The target is the sulfurtransferase TusA from Alphaproteobacteria.

Target sequence: MKHRAYVRIMDLEIDALGLLCPLPVLRLRKRMEPLQSGAEVRLIADDPAAIVDVPHFCNESGHSFVGMTEKNGQLEFIIRKG

Starting nanobody, numbered sequentially along its chain: EVQLVESGGGVVQPGGSLRLSCAASGFPLSYYAMEWVRQAPGKGPEWVSSITADGSETLYADSVKGRFTISRDNSKNTLYLQMNSLRPEDTALYYCARGRGFLSGGPSAFLDYSSQGTLVTVSS

Computed backbone of the complex, before any changes:
């Protein structure tokens, strides 16, 4: 089976490249504050600590951690506001 | 390396049940949204179901809602599809895939995929 491409428009995209722990999650938290429940967020980061920190933040804050992918050495996280 | 291996397919009568498994190796399943996709003979791929990395949300194609249940056990690095009330139109090759996002009623983009799949045949 070959991949099927489907481009998804997010409610918010957050650029956290170059930021180190704890800054990617702090930016995520701040930028998510005005969003309504069910909003979808894409966070782009390159600090490997985000692999642990982002799912932990989602769990503590009641958001859904949809998943992660790696793209060109960068990490992409998809979150749904709870 | 990164591998997804499906199992649990077979021949079953209409109204029957099967449970598919997808064993992942080479990566932690817990970081990724996962999906089931099926391909019936002579047709293109059809998205069946998705589940978030943390298991908190699931989505189903309308054709399977109420009959199929996606689940995951991240401690066993395994994805499941429970299929109940099977119909002849469910006959297909079923495979699991890593998704890039949780899509409402549509396939995920840019999947890392299994190349094998498991065959489900529903026939009286």
């Amino acid at each position: 089976m070959k991949h099927r491409a489907y481009v998804r428009i997010m409610d918010l995209e957050i650029d956290a490249l170059g930021l180190l722990c704890p800054l990617p999650v702090l930016r995520l938290r701040k930028r998510m504050e005005p969003l309504q429940s069910g909003a979808e967020v894409r966070l782009i980061a390159d600090d490997p600590a985000a692999i642990v920190d982002v799912p932990h933040f989602c769990n503590e804050s009641g958001h859904s951690f949809v998943g992660m992918t790696e793209k060109n050495g960068q990490l992409e996280f998809i979150i749904r506001k709870g | 390396e990164v591998q997804l291996v499906e199992s649990g397919g077979g021949v079953v009568q209409p109204g029957g049940s099967l449970r598919l498994s997808c064993a992942a190796s080479g990566f932690p399943l817990s970081y990724y949204a996962m999906e089931w996709v099926r391909q019936a003979p002579g047709k293109g791929p059809e998205w069946v179901s998705s589940i978030t990395a943390d298991g908190s949300e699931t989505l189903y194609a309308d054709s399977v809602k109420g009959r199929f249940t996606i689940s995951r056990d991240n401690s066993k690095n395994t994805l499941y599809l429970q299929m109940n009330s099977l119909r002849p139109e469910d006959t297909a090759l079923y495979y699991c895939a890593r998704g890039r996002g949780f899509l409402s009623g549509g396939p995920s983009a840019f999947l890392d995929y299994s190349s094998q799949g498991t065959l489900v045949t529903v026939s009286s």

Nothing here comes from an experiment: every structure and every effect on binding is a prediction.

Problem: The nanobody's L111 only grazes H3, near the target's N-terminus. What does shortening it with L111->V do?

Solution: Predicted affinity is essentially unchanged. V111 has no stable target contact, while binder E57 gains packing against target R80. The leucine's light touch probably contributes little, and the starting nanobody remains the parent sequence.

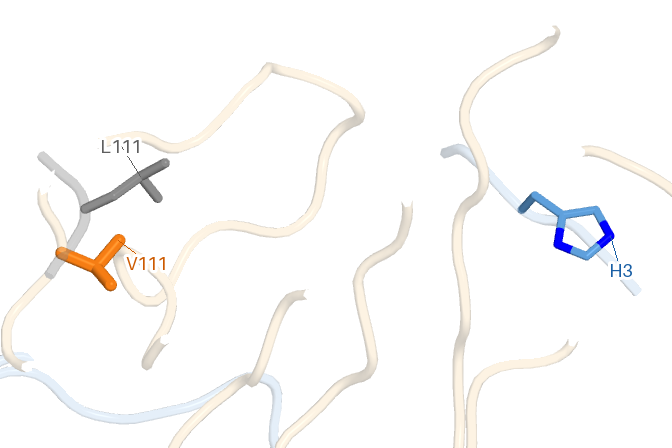
L111->V beside target H3, with the old side chain in gray, the new one in orange and the target in blue. Only one of the repeated predictions is pictured each time, with dashes for its possible hydrogen bonds; the description keeps to bonds found in a majority of the models.

Problem: Binder S108 brushes target Y6. Does S108->T, which keeps the hydroxyl and adds a methyl group, make a difference?

Solution: The mutation is computed to be neutral and is not kept. T108 finds no lasting partner, and binder Y31 stops packing against target M68 at no apparent cost.

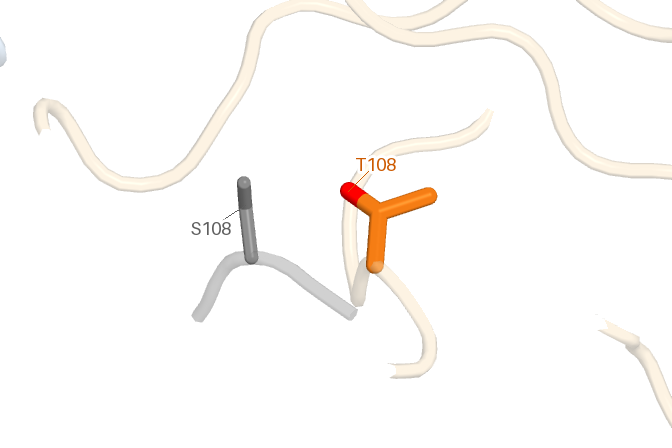
S108->T, with the old binder overlaid on the new pose and no target residue near enough to draw.

Problem: Binder R100 forms a salt bridge with target E76 but lies near the like charge of target K71. Binder A109 skims target R4 and A5. How does R100->K with A109->L fare?

Solution: Predicted affinity holds level, so the parent sequence stays. K100 loses the bridge and only grazes target R8 and T69, while L109 rests against target A5, Y6 and V7. The changes may cancel, or neither may matter much.

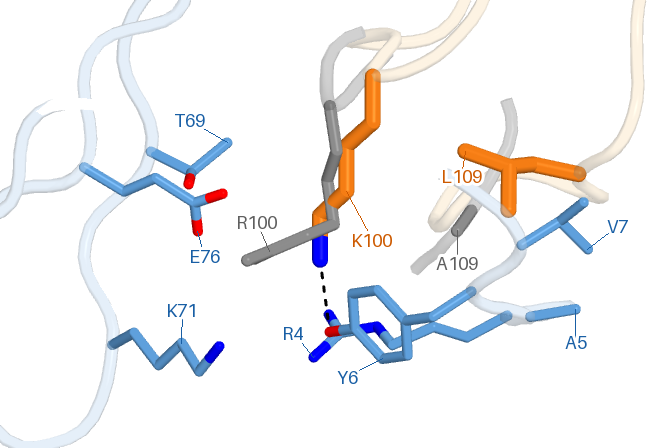
R100->K and A109->L with target R4 to V7, T69, K71 and E76.

Problem: What does A109->L do alone, enlarging the alanine that lightly meets target R4 and A5?

Solution: There is no appreciable change in predicted affinity, and the design is set aside. The nanobody shifts, its E57 packs against target R80, and L109 holds no steady contact. The leucine's packing in the previous design seems to depend on context.

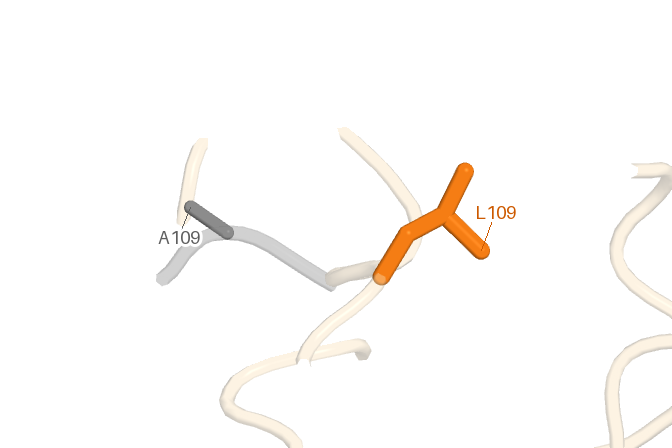
A109->L, with the old binder superimposed on the new pose and no target residue in drawing range.

Problem: A53, in the nanobody's CDR2, makes backbone-to-backbone hydrogen bonds with target F65 and V66 and packs against F65. What follows from adding a hydroxyl with A53->S?

Solution: Predicted affinity decreases sharply, and the mutation is dropped. No reliable binding pose emerges, so there are no new contacts to read. Where two backbones pair this closely, a hydroxyl may lack room or be buried without a partner.

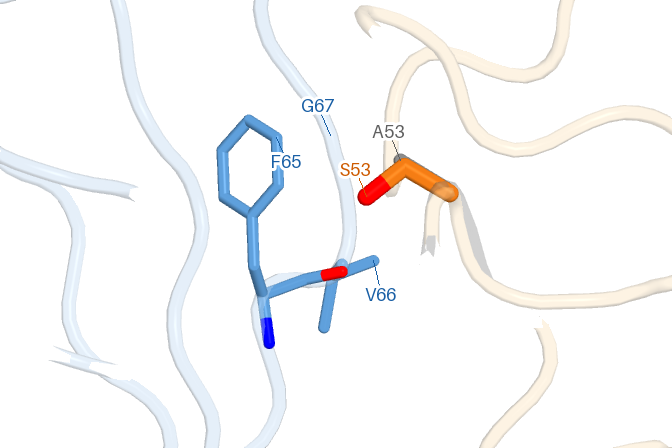
A53->S laid onto the earlier design's pose, with target F65, V66 and G67.

Problem: D54 in CDR2 packs against target F65 and hydrogen bonds to its backbone through both backbone and side chain. Binder R100 pairs with target E76. What happens with D54->F and R100->H?

Solution: The pair is computed to be strongly unfavorable and is discarded. The nanobody cannot be placed with confidence. Phenylalanine has no side-chain hydrogen bond to offer and histidine is mostly uncharged, so either mutation could be responsible.

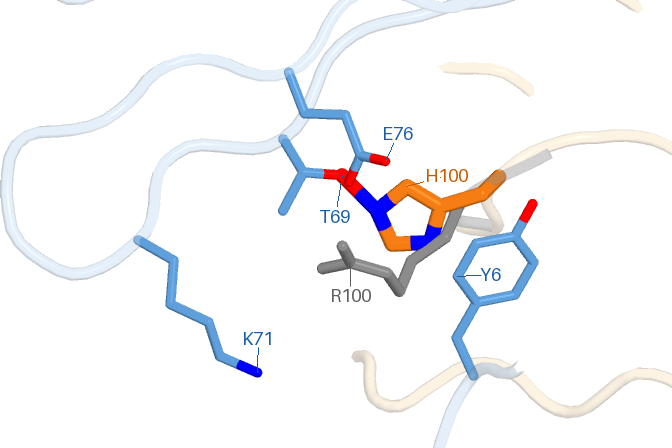
R100->H with target Y6, T69, K71 and E76.

Problem: Y32 in the nanobody's CDR1 leans on target M68, and binder D112 just reaches target H3. What is the effect of removing their polar groups with Y32->F and D112->L?

Solution: Predicted affinity decreases steeply, leaving the parent sequence in place. Without a trustworthy pose, contacts cannot explain why. The tyrosine hydroxyl, the aspartate charge or both may matter.

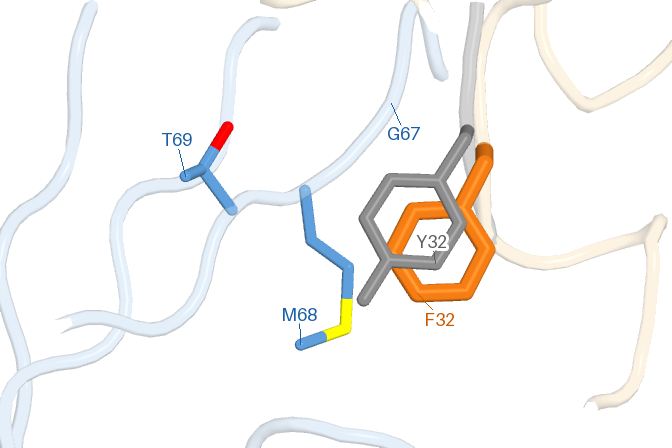
Y32->F with target G67, M68 and T69.

Problem: Binder A109 makes glancing contact with target R4 and A5, as binder L111 does with target H3. How do the bulkier A109->L and L111->F behave together?

Solution: Predicted affinity increases, and this design becomes the parent sequence. Neither new side chain holds on to the target. The pose moves, binder E57 gains packing on target R80, and binder Y31 loses packing on target M68. Since A109->L alone is neutral, F111 appears to matter, by itself or with L109, but the contacts do not show how.

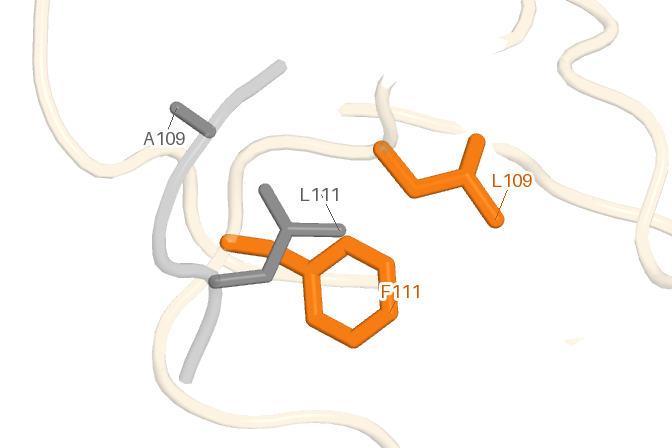
A109->L and L111->F, with the old binder overlaid on the new pose and no target residue close enough to show.

Problem: Binder G99 sits at the edge of contact with target M68. What comes of giving it a side chain with G99->S?

Solution: Computed affinity stays about the same, and the glycine is retained. S99 makes no persistent target contact, which suggests a small side chain is tolerated here but has little to do.

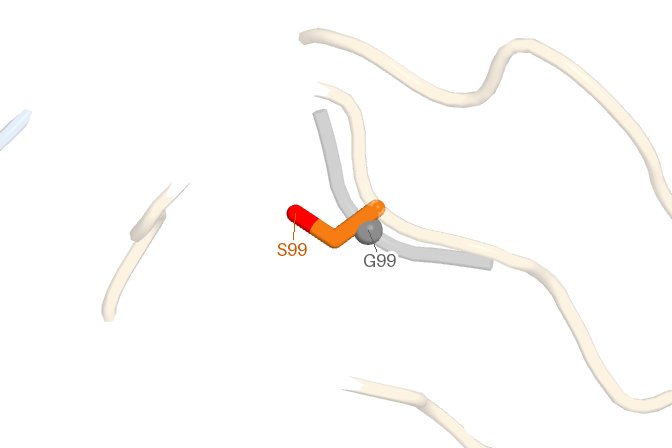
G99->S, with no target residue near enough to draw.

Problem: In CDR2, S56 hydrogen bonds to target S64, while binder L59 has no regular target contact. What do S56->K and L59->M change?

Solution: The design is computed to be neutral and is not carried forward. K56 only brushes target N59, H63 and S64, and binder M59 stays unengaged. The hydrogen bond from S56 therefore looks dispensable.

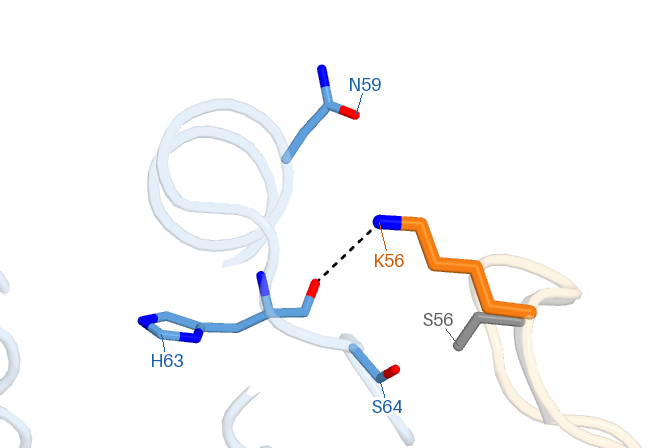
S56->K with target N59, H63 and S64.

Problem: Binder D54 holds target F65 through packing and hydrogen bonds to its backbone. How does D54->N, similar in shape but uncharged, compare?

Solution: Predicted affinity decreases, so aspartate stays. N54 still packs on target F65 but trades those hydrogen bonds for one to target N59. Binder Y31 regains packing on target M68, and binder A33 gains a backbone bond to target V66. These gains do not compensate, suggesting that the bonds to F65 are especially valuable.

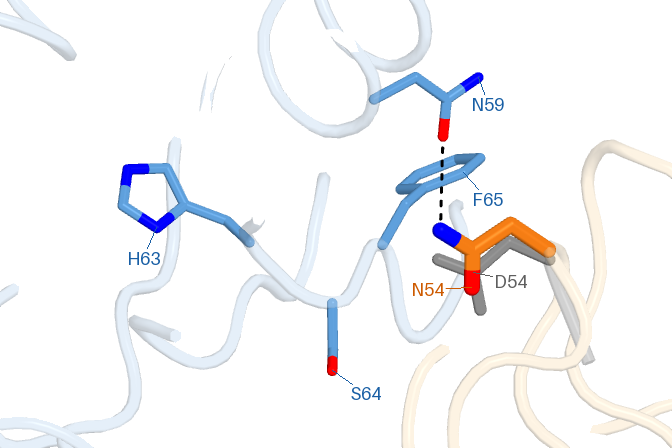
D54->N with target N59, H63, S64 and F65.

Problem: Binder F102 lies against the hydrophobic target residues M10 and I78. What happens when F102->P replaces its aromatic ring?

Solution: The mutation is computed to be favorable and joins the parent sequence. P102 packs against target R8 instead. Proline restricts the backbone, so it may hold this stretch in a shape suited to binding, outweighing the lost hydrophobic contacts.

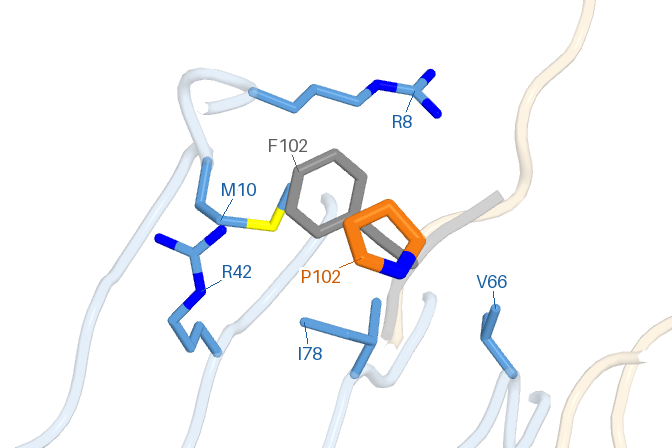
F102->P with target R8, M10, R42, V66 and I78.

Problem: Neither S104 nor G106 of the binder has a steady partner on the target. What do two new charges, S104->R and G106->E, bring?

Solution: Predicted affinity increases, and both mutations enter the parent sequence. R104 forms a salt bridge with target D11, hydrogen bonds to the backbone of target G38, and meets target E40 through packing and a backbone hydrogen bond. E106 merely grazes target Y6. A long, positive side chain reaching an acidic patch is the likelier explanation, though neither mutation is tested alone.

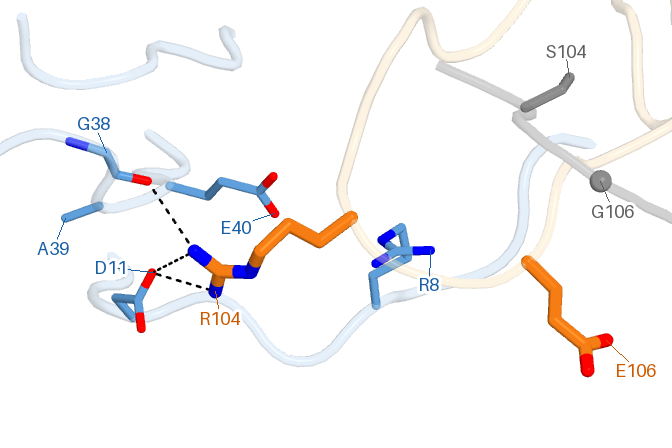
S104->R and G106->E, with the old binder laid onto the new pose, near target R8, D11, G38, A39 and E40.

Problem: In the current parent sequence, Y31 of CDR1 packs against target I51 and M68 and pairs with the M68 backbone. T52 of CDR2 rests on target V66. What is the result of Y31->A with T52->V?

Solution: A large decrease in predicted affinity rules this design out. A31 keeps the backbone bond but none of the packing, while V52 still meets target V66. Binder L103 also loses contact with V66, and binder R100 picks up target T69. The missing aromatic ring is a plausible cause, although T52->V may contribute.

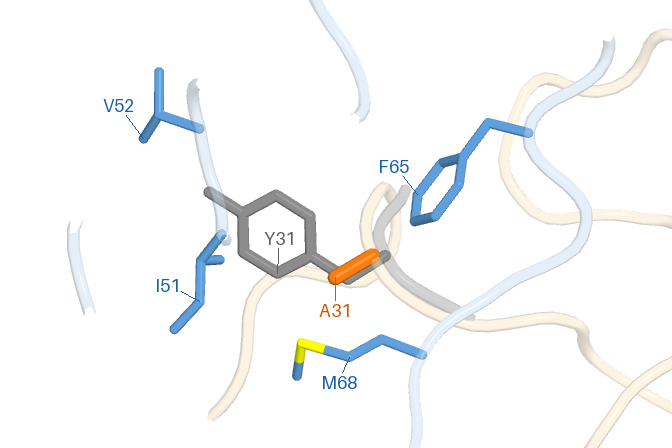
Y31->A with target I51, V52, F65 and M68.

Problem: Binder L103 nestles among target E40, V66 and I78, and binder G105 skims target R8. How does the interface respond to L103->K and G105->W?

Solution: The combination is computed to be highly unfavorable and is not kept. K103 only brushes target R8 and M10, and W105 does the same with target R8 and E40. Backbone hydrogen bonds from binder P102 to target R80 and binder R104 to target E40 vanish, as does Y31's packing on target M68. A charge probably suits the leucine's largely hydrophobic site poorly, and tryptophan may distort the neighboring backbone.

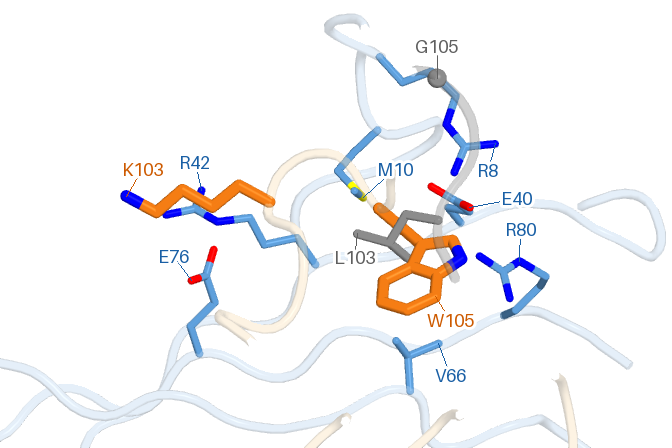
L103->K and G105->W, with the old binder overlaid on the new pose, among target residues including R8, M10, E40, V66 and R80.

Problem: Binder S56 hydrogen bonds to target S64, and binder L109 now lightly touches target M1. Where do S56->I and L109->V lead?

Solution: Predicted affinity decreases, and the parent sequence stands. I56 scarcely reaches target S64, V109 has no stable contact, and binder E57 also loses its hydrogen bond to S64. Because the design with K56 is neutral, this second lost bond may be the difference, though V109 could share the blame.

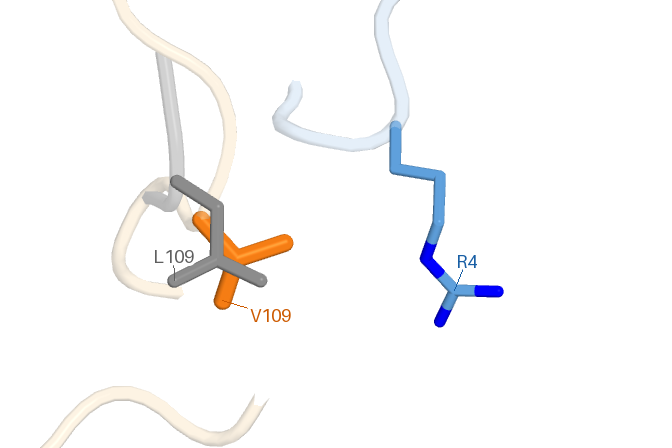
L109->V with target R4.

Problem: Binder R104 engages target D11, G38 and E40, while binder F110 grazes target R4. What do R104->S and F110->N do?

Solution: Predicted affinity decreases greatly, and neither mutation is adopted. S104 manages only a hydrogen bond to target E40, and N110 has no lasting contact. Binder R100 gains packing on target T69, while binder Y31 loses it on target M68. This supports a role for the arginine's network, but the loss of F110 is not tested separately.

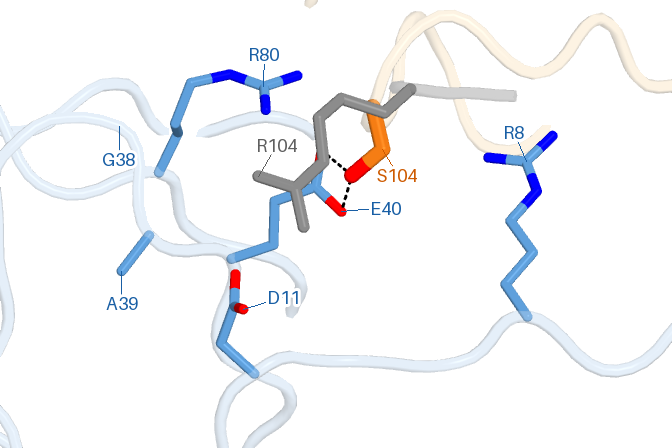
R104->S with target R8, D11, G38, A39, E40 and R80.

Problem: Binder D54 bonds to the backbone of target F65, and binder F110 sits lightly against target R4. How does D54->F fare alongside F110->Y?

Solution: The design is computed to be very unfavorable and is left behind. F54 packs against target P55, N59 and F65, and Y110 against target H3. However, binder positions 53 and 54 both lose their hydrogen bonds to F65, and binder E57 and Y31 lose some packing. Every design that replaces D54 fares worse, which suggests that added hydrophobic contact cannot stand in for its hydrogen bonds.

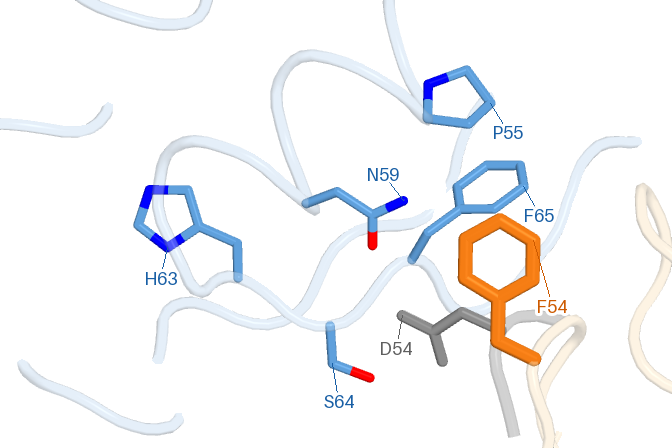
D54->F with target P55, N59, H63, S64 and F65.

Problem: Binder Y31 covers target I51 and M68, and binder E106 just meets target Y6. What is the effect of Y31->Q with E106->S?

Solution: Predicted affinity decreases markedly, so the parent sequence is retained. Q31 keeps the tyrosine's packing partners and backbone bond, S106 has no steady contact, and binder L103 slips off target V66, as in the design with A31. Glutamine may be a poor substitute for a broad ring on a hydrophobic surface, or E106 may matter more than its contacts imply.

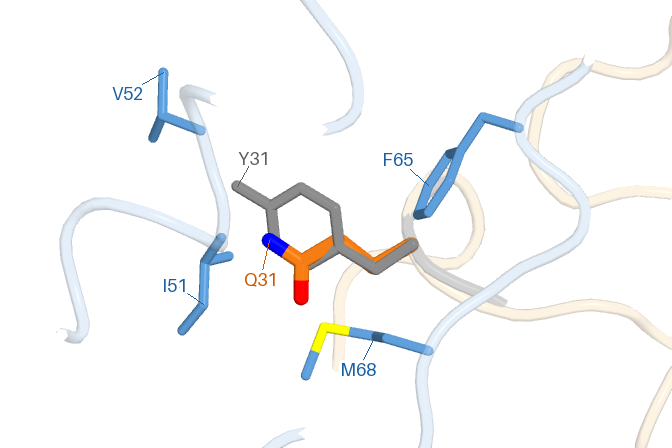
Y31->Q with target I51, V52, F65 and M68.

The best design overall carries F102->P, S104->R, G106->E, A109->L and L111->F. Its predicted affinity is far above that of the starting nanobody, and its interface is modelled with confidence.

Final sequence: EVQLVESGGGVVQPGGSLRLSCAASGFPLSYYAMEWVRQAPGKGPEWVSSITADGSETLYADSVKGRFTISRDNSKNTLYLQMNSLRPEDTALYYCARGRGPLRGEPSLFFDYSSQGTLVTVSS

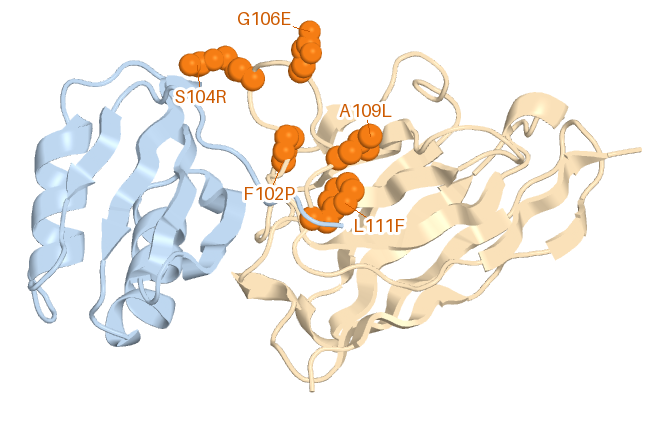
The whole final complex, with the target in pale blue, the binder in pale orange and side chains that differ from the start as orange spheres.

For this target, the predictions favor a binder that pairs its backbone with the strand running through target F65, V66 and M68. In CDR2, that means a small alanine at 53 and an aspartate at 54, supported by T52 against target V66 and by E57, which bonds to target S64 and forms a salt bridge with target R80. In CDR1, they favor tyrosine at 31 over target I51 and M68, and tyrosine at 32, which in the final design packs on M68 and hydrogen bonds to target E70.

Further along the binder, the predictions favor proline at 102, a hydrophobic leucine at 103 against target V66 and I78, and arginine at 104 reaching the acidic target residues D11 and E40. The preferences at 31, 32, 103 and 104 rest on paired mutations and are less certain. Binder L109 and F111 are computed to help together despite having little direct contact.

The changes to avoid, by these predictions, are adding a hydroxyl at binder position 53, replacing the aspartate at 54, removing the ring at 31, putting a charge at 103 and shortening the arginine at 104.